Mutating a minibinder against the Culicoides protein CSON006172

The starting design was a 63-residue minibinder that met the Culicoides protein CSON006172 through its first and third helices, the loop after helix 1, and its C-terminal tail. Every structure and binding change here was predicted by a computational model, and none was measured.

Target sequence: MASLTPDQITGIVESWKIPAKDIFGSGEYILYQYFKRYPNNQLYFDKFRGVPLDDLKGKAMFRAHASRILNRFSATVDCLQLEGGLEEIQDLWRVVGESHSKHKVTRQAFQELKIVVMDILSDVCSLTEDQKNAWSILFDYCYDSAYQTLGDN

Starting design: MEFDLDIEFENDEETYEFMERYVGYFGDRRRLRRLYREGLISKRTLRFLLRFVEEEDKKFPYF

Binder helix 1 lay along target Ala60 to Ala64. The binder's acidic residues paired with target Lys47, Arg63 and Arg68, and its tail, Phe60 to Phe63, reached a largely hydrophobic and aromatic patch. Mutations always refer to the binder.

The first step was p.Asp12Glu/p.Glu13Arg/p.Glu17Lys/p.Asp57Asn. Asp12 and Asp57 had formed salt bridges with target Lys47 and Arg68, while Glu13 and Glu17 rested on target Ala60. This binder was predicted to stick worse than the starting design. Glu12 kept its bridge, but Asn57 made only a hydrogen bond, and Arg13 lost the hydrogen bonds to the target backbone. Shedding negative charge probably suited this basic surface poorly.

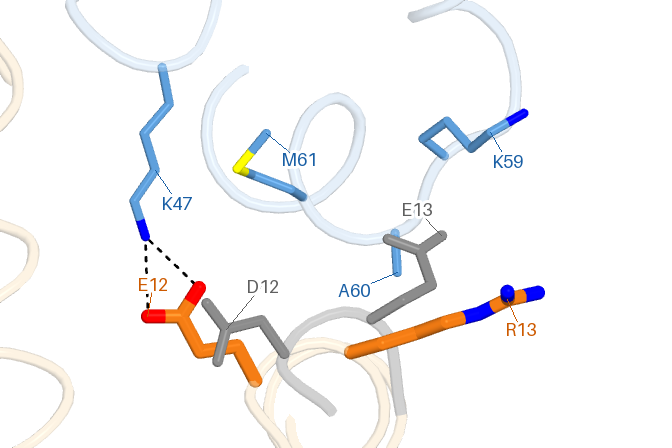
The mutations p.Glu13Arg and p.Asp12Glu near target Lys47, Lys59, Ala60 and Met61, with old side chains gray, new ones orange and target residues blue. Dashes in these pictures mark polar contacts in a single prediction; the text follows the consensus of the predictions, so the two can differ.

Next, p.Lys59Val replaced a lysine lying close to the like charge of target Lys47. With it in place, predicted binding rose, and this became the current lead. Val59 only grazed target Asp46, Lys47 and His103, so relief of repulsion was the likely benefit. Binder Tyr25 also settled against target Ser67, and binder Phe26 gained backbone hydrogen bonds to Ser67 and Arg68.

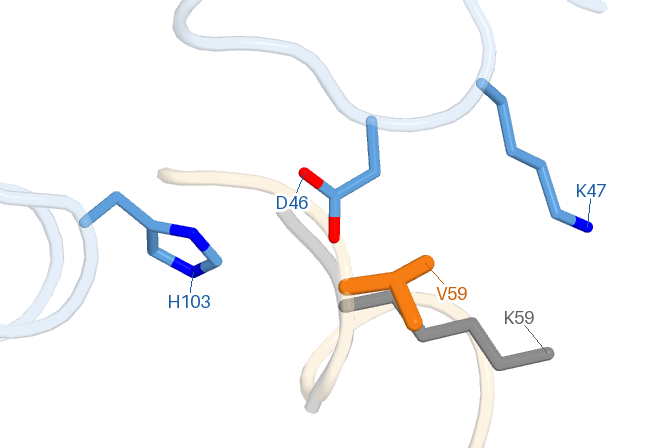
The mutation p.Lys59Val beside target Asp46, Lys47 and His103.

The mutation p.Glu17Met changed a residue resting on target Ala60. The modelled complex seemed more loosely bound than with the current lead. Met17 still touched Ala60, but the newly gained contacts of binder Tyr25 and Phe26 vanished, suggesting an indirect effect on how the binder sat.

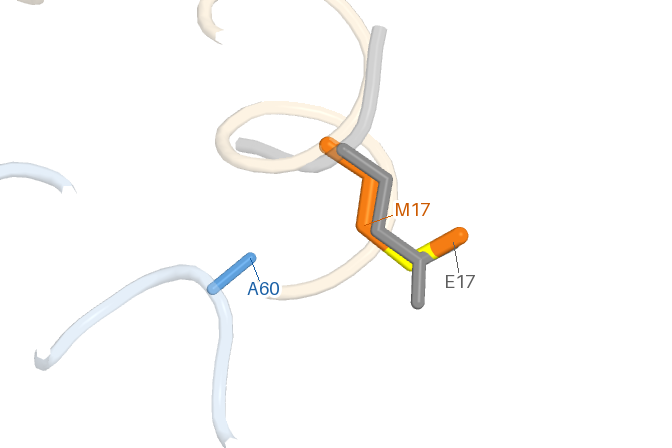
The mutation p.Glu17Met beside target Ala60.

Then came p.Phe26Tyr/p.Pro61Met/p.Tyr62Ser/p.Phe63Tyr. Phe26 and Tyr62 had flanked target Arg68, Pro61 lay against target Phe45 and Val105, and Phe63 filled a pocket lined by target Ile69, Trp93, Val96 and Leu113. The variant was flagged as probably far looser than the current lead. Tyr63 lost Trp93, Val96 and Leu113, Met61 lost Val105, and Tyr26 lacked the backbone hydrogen bonds. A poorly seated tail was one plausible cause.

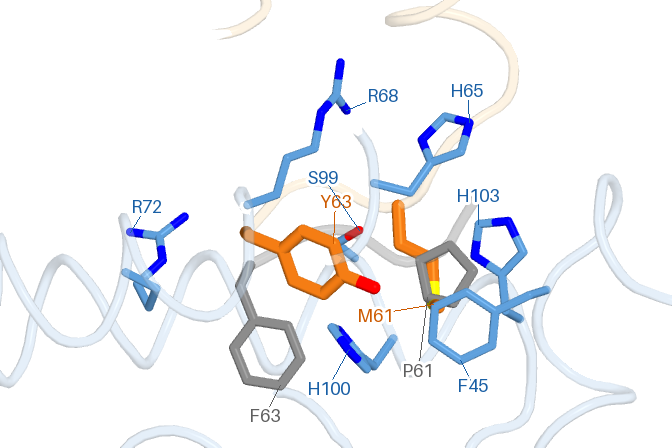
The mutations p.Phe63Tyr and p.Pro61Met among target Phe45, Arg68, Arg72 and His100.

The step p.Asp12Gly/p.Tyr16Leu/p.Glu20Leu/p.Glu56Ser altered the partners of target Lys47 (Asp12 and Glu56) and Arg63 (Glu20), plus Tyr16, which hydrogen-bonded to target His65. The prediction was a large regression from the current lead. No reliable binding arrangement emerged, perhaps because so much charge pairing went at once.

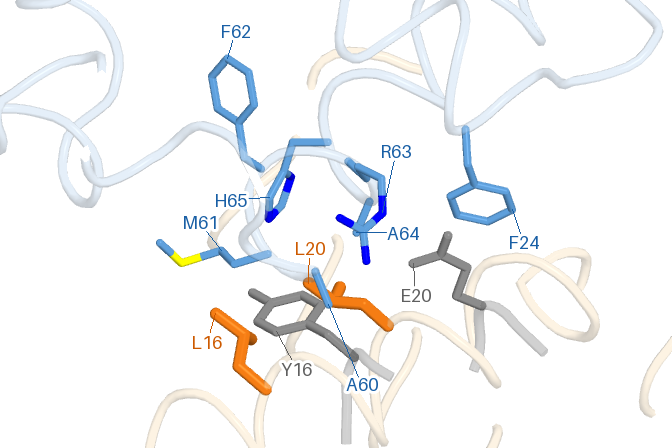
The mutations p.Glu20Leu and p.Tyr16Leu, overlaid on the earlier pose, near target Phe24, Arg63 and His65.

In p.Asp4Glu/p.Met19Phe/p.Glu55Arg/p.Tyr62Ser, only Tyr62 had made steady contact, with target Arg68 and Ser99. Computed affinity roughly equalled that of the current lead, which was retained. Ser62 still touched Arg68 and added a hydrogen bond to Ser99, while Arg55 came near the like charge of target Lys47. The ring at position 62 appeared dispensable, though opposing effects may have cancelled.

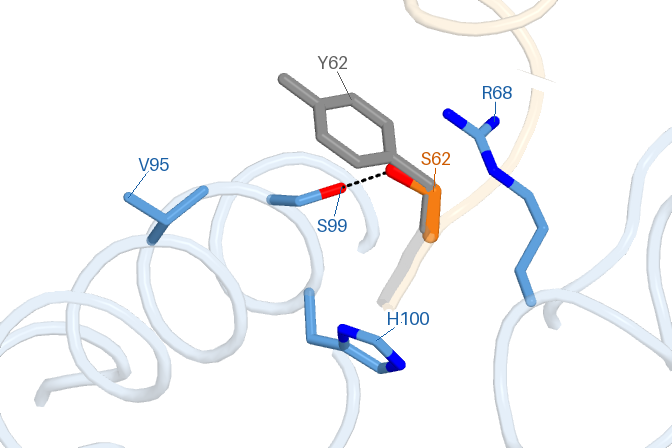
The mutation p.Tyr62Ser near target Arg68, Val95, Ser99 and His100.

The next set was p.Gly24Ile/p.Tyr25Phe/p.Phe48Lys/p.Val59Arg. Gly24 had skimmed target Ile23 and Phe24, Tyr25 lay on target Ser67 and Asn71, Val59 was peripheral, and binder Phe48 had no steady partner. This binder was expected to stick worse than the current lead. Ile24 leaned on target Phe24, and Arg59 bridged to target Asp46 but restored positive charge beside Lys47. That repulsion, or the loop's lost contacts with Ser67, may have outweighed the gains.

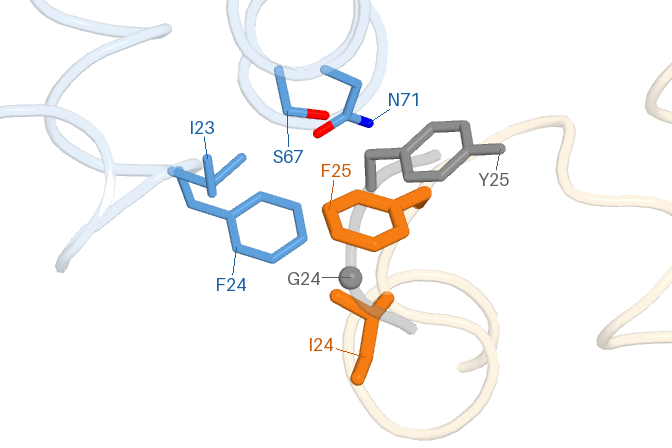
The mutations p.Tyr25Phe and p.Gly24Ile near target Ile23, Phe24, Ser67 and Asn71.

With p.Glu13Gln/p.Gly24Ala/p.Glu56Lys/p.Tyr62Phe, the affected contacts included those of Glu13 with the target backbone, Glu56 with target Lys47 and His65, and Tyr62 with target Ser99. Predicted binding fell sharply, and the model could not place the binder with confidence. Reversing the charge that faced Lys47 was a likely contributor.

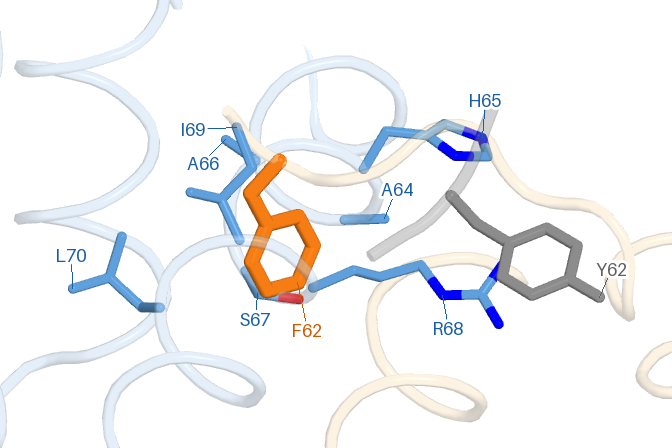
The mutation p.Tyr62Phe, overlaid on the earlier pose, with target Ala64 through Leu70.

The step p.Glu17Asp/p.Val23Ile/p.Asp57Tyr/p.Val59Arg involved Glu17 on target Ala60, the lightly engaged Val23 and Val59, and the bridge from Asp57 to target Arg68. The modelled complex seemed much more loosely bound. Tyr57 lay against Arg68 without pairing its charge, and Asp17 hardly reached Ala60. Arg59 again bridged to target Asp46, which apparently could not compensate.

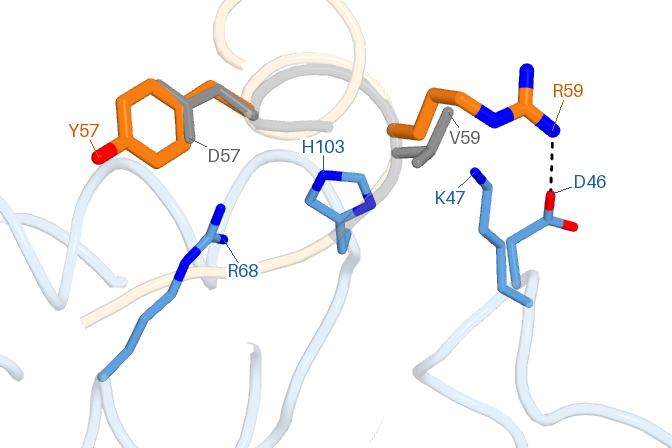
The mutations p.Val59Arg and p.Asp57Tyr near target Asp46, Lys47, Arg68 and His103.

Next was p.Glu20Asp/p.Val23Leu/p.Glu56Gln/p.Phe63Met. The glutamates had paired with target Arg63 and Lys47, Val23 brushed target Phe24, and Phe63 occupied the pocket. The variant was flagged as probably far looser, and its position on the target was uncertain. Shortening one acid, neutralizing another and removing the ring could each have contributed.

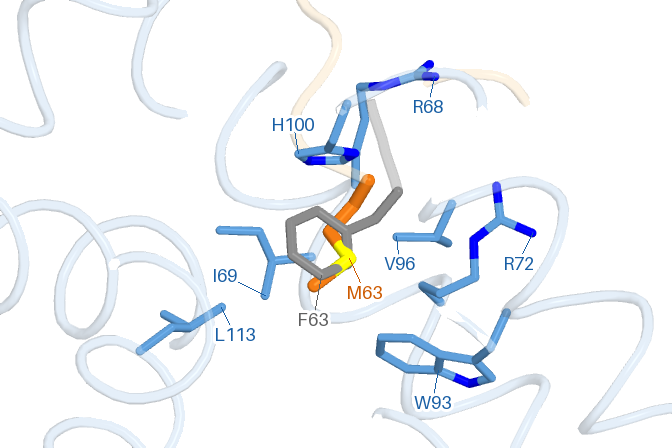
The mutation p.Phe63Met among target Ile69, Trp93, Val96 and Leu113.

In p.Glu2Lys/p.Asp57Glu/p.Val59Asn/p.Tyr62Glu, Asp57 and Tyr62 had both met target Arg68, while Glu2 and Val59 touched little or nothing. The prediction was essentially no change from the current lead, which stayed. Glu57 lost the salt bridge, but Glu62 bridged to target Arg68 and Arg72, perhaps taking over that role. Asn59, like valine, was uncharged.

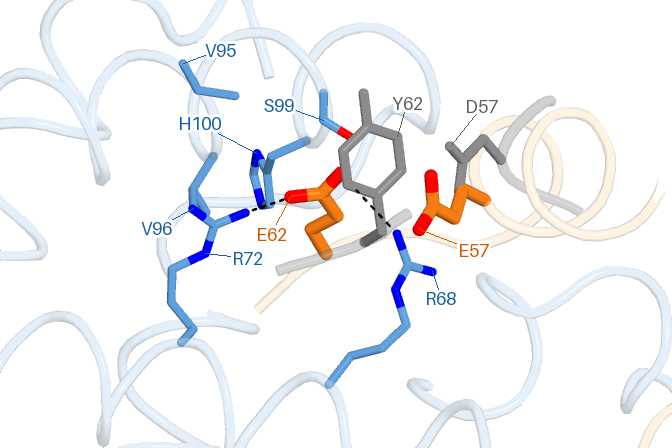
The mutations p.Tyr62Glu and p.Asp57Glu near target Arg68, Arg72 and Ser99.

The set p.Tyr25Asn/p.Glu56Gln/p.Pro61Met/p.Phe63Met changed residues touching target Asn71, Lys47, Phe45 and the pocket, respectively. Computed affinity trailed that of the current lead by a wide margin. Met63 shifted toward target Tyr34, Val105 and Ala109, leaving Ile69, Arg72, Trp93 and Val96. Gln56 only hydrogen-bonded to Lys47, and binder Asp12 lost its bridge there too. Both pocket fit and charge pairing probably suffered.

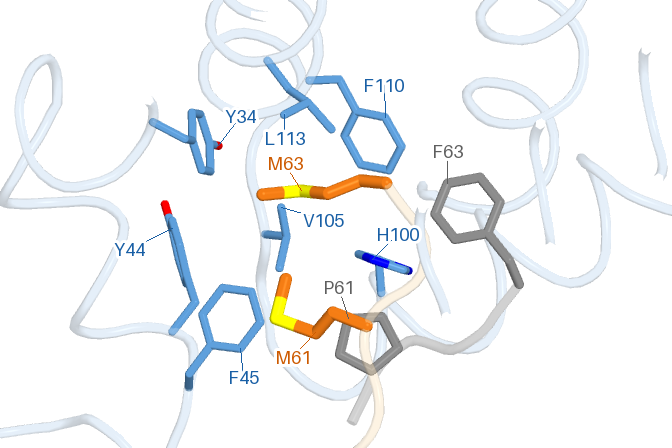
The mutations p.Phe63Met and p.Pro61Met near target Tyr34, Phe45, Val105 and Leu113, with the old binder overlaid on the new pose.

Then p.Glu20Arg/p.Phe60Leu/p.Tyr62His/p.Phe63Thr replaced the partner of target Arg63 and the tail's aromatic residues, including Phe60, which lay on target Phe45, Lys47, Phe48 and His65. This binder was predicted to stick far worse, and no dependable pose was found. Charge reversal and smaller tail side chains were both plausible causes.

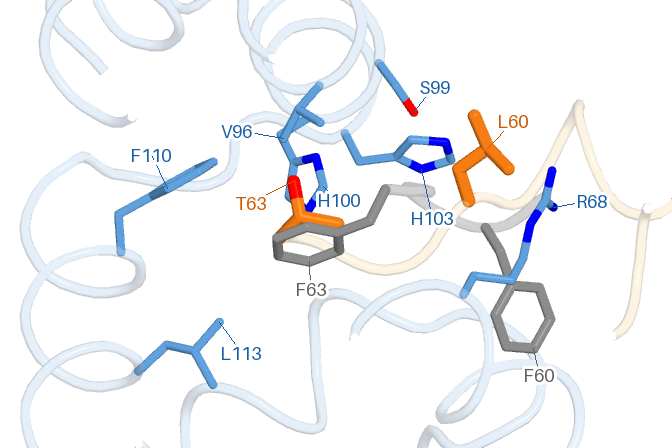
The mutations p.Phe63Thr and p.Phe60Leu, overlaid on the earlier pose, near target Val96, His100, His103 and Leu113.

The single mutation p.Phe63Tyr added a hydroxyl to the ring in the pocket. With it in place, predicted binding fell. Tyr63 kept the same neighbours and the backbone hydrogen bond to target Arg72, although binder Tyr25 slipped off target Ser67. Burying a polar group among hydrophobic side chains probably carried a cost.

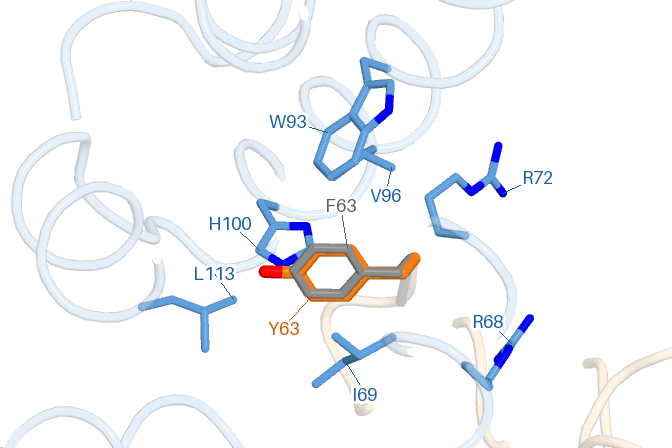
The mutation p.Phe63Tyr among target Ile69, Arg72, Trp93, Val96 and Leu113.

The step p.Phe3Asn/p.Ile7Val/p.Met19Phe/p.Arg31Glu changed residues with no steady target contact. The modelled complex seemed more tightly bound, and this became the current lead. Phe19 just brushed target Phe24 and the others stayed clear, so the contacts did not explain the gain. A more negative binder may have suited the basic site, but no mutation could be credited alone.

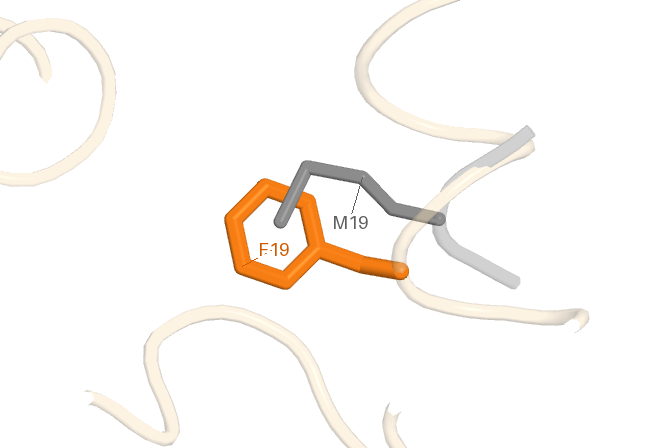
The mutation p.Met19Phe, with no target residue close enough to be drawn.

The mutation p.Gly24Leu changed the loop glycine that skimmed target Ile23 and Phe24. It was flagged as probably far looser than the current lead. Leu24 hardly touched target Phe24, and the contacts offered little explanation. The loop may need backbone angles that favor glycine, consistent with the poorer predictions for the sets containing isoleucine or alanine here.

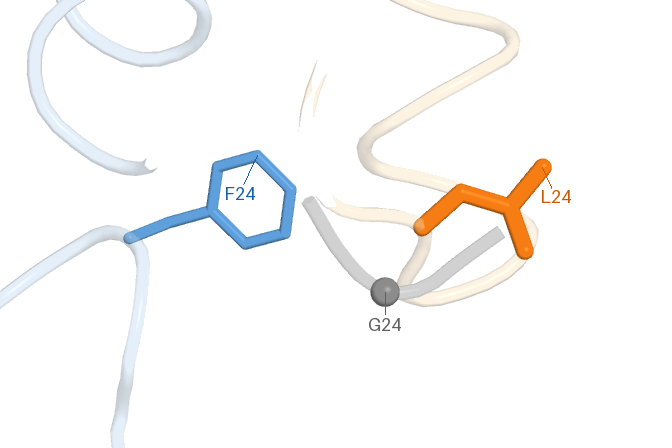
The mutation p.Gly24Leu beside target Phe24.

The best design overall carried p.Phe3Asn/p.Ile7Val/p.Met19Phe/p.Arg31Glu/p.Lys59Val. It was predicted to bind far better than the starting design, with a confidently modelled interface.

Final design: MENDLDVEFENDEETYEFFERYVGYFGDRRELRRLYREGLISKRTLRFLLRFVEEEDKVFPYF

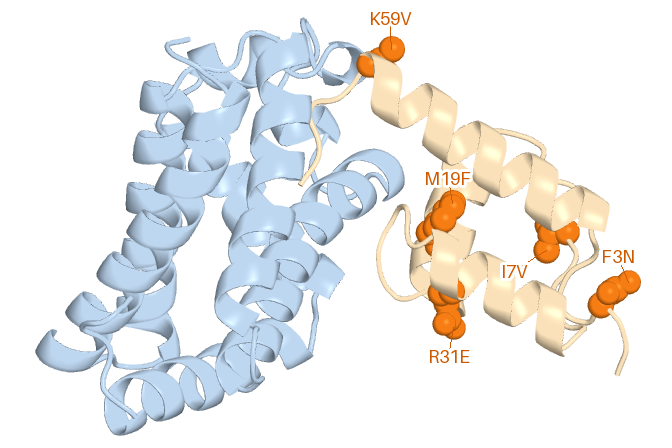
The whole final complex, with the target pale blue, the binder pale orange and side chains that differ from the start as orange spheres.

For this target, the predictions favor a binder with a hydrophobic tail and well-placed acids. Binder Phe63 fills the pocket of target Ile69, Trp93, Val96 and Leu113, where even tyrosine was disfavored, and binder Phe60 and Pro61 cover target Phe45. Binder Asp12 and Glu56 pair with target Lys47, Glu20 with target Arg63, and Asp57 with target Arg68, though these acids were only changed in combination. Binder Glu13, Tyr16 and Glu17 hold helix 1 near target Ala60, and binder Gly24, Tyr25 and Phe26 form a loop that lies on target Ser67, Arg68 and Asn71. Position 62 appears to accept serine or glutamate, and position 59 is best left uncharged. The predictions argue against positive charge beside target Lys47, methionine at binder position 17, bulk at position 24, and polar or smaller side chains in the pocket.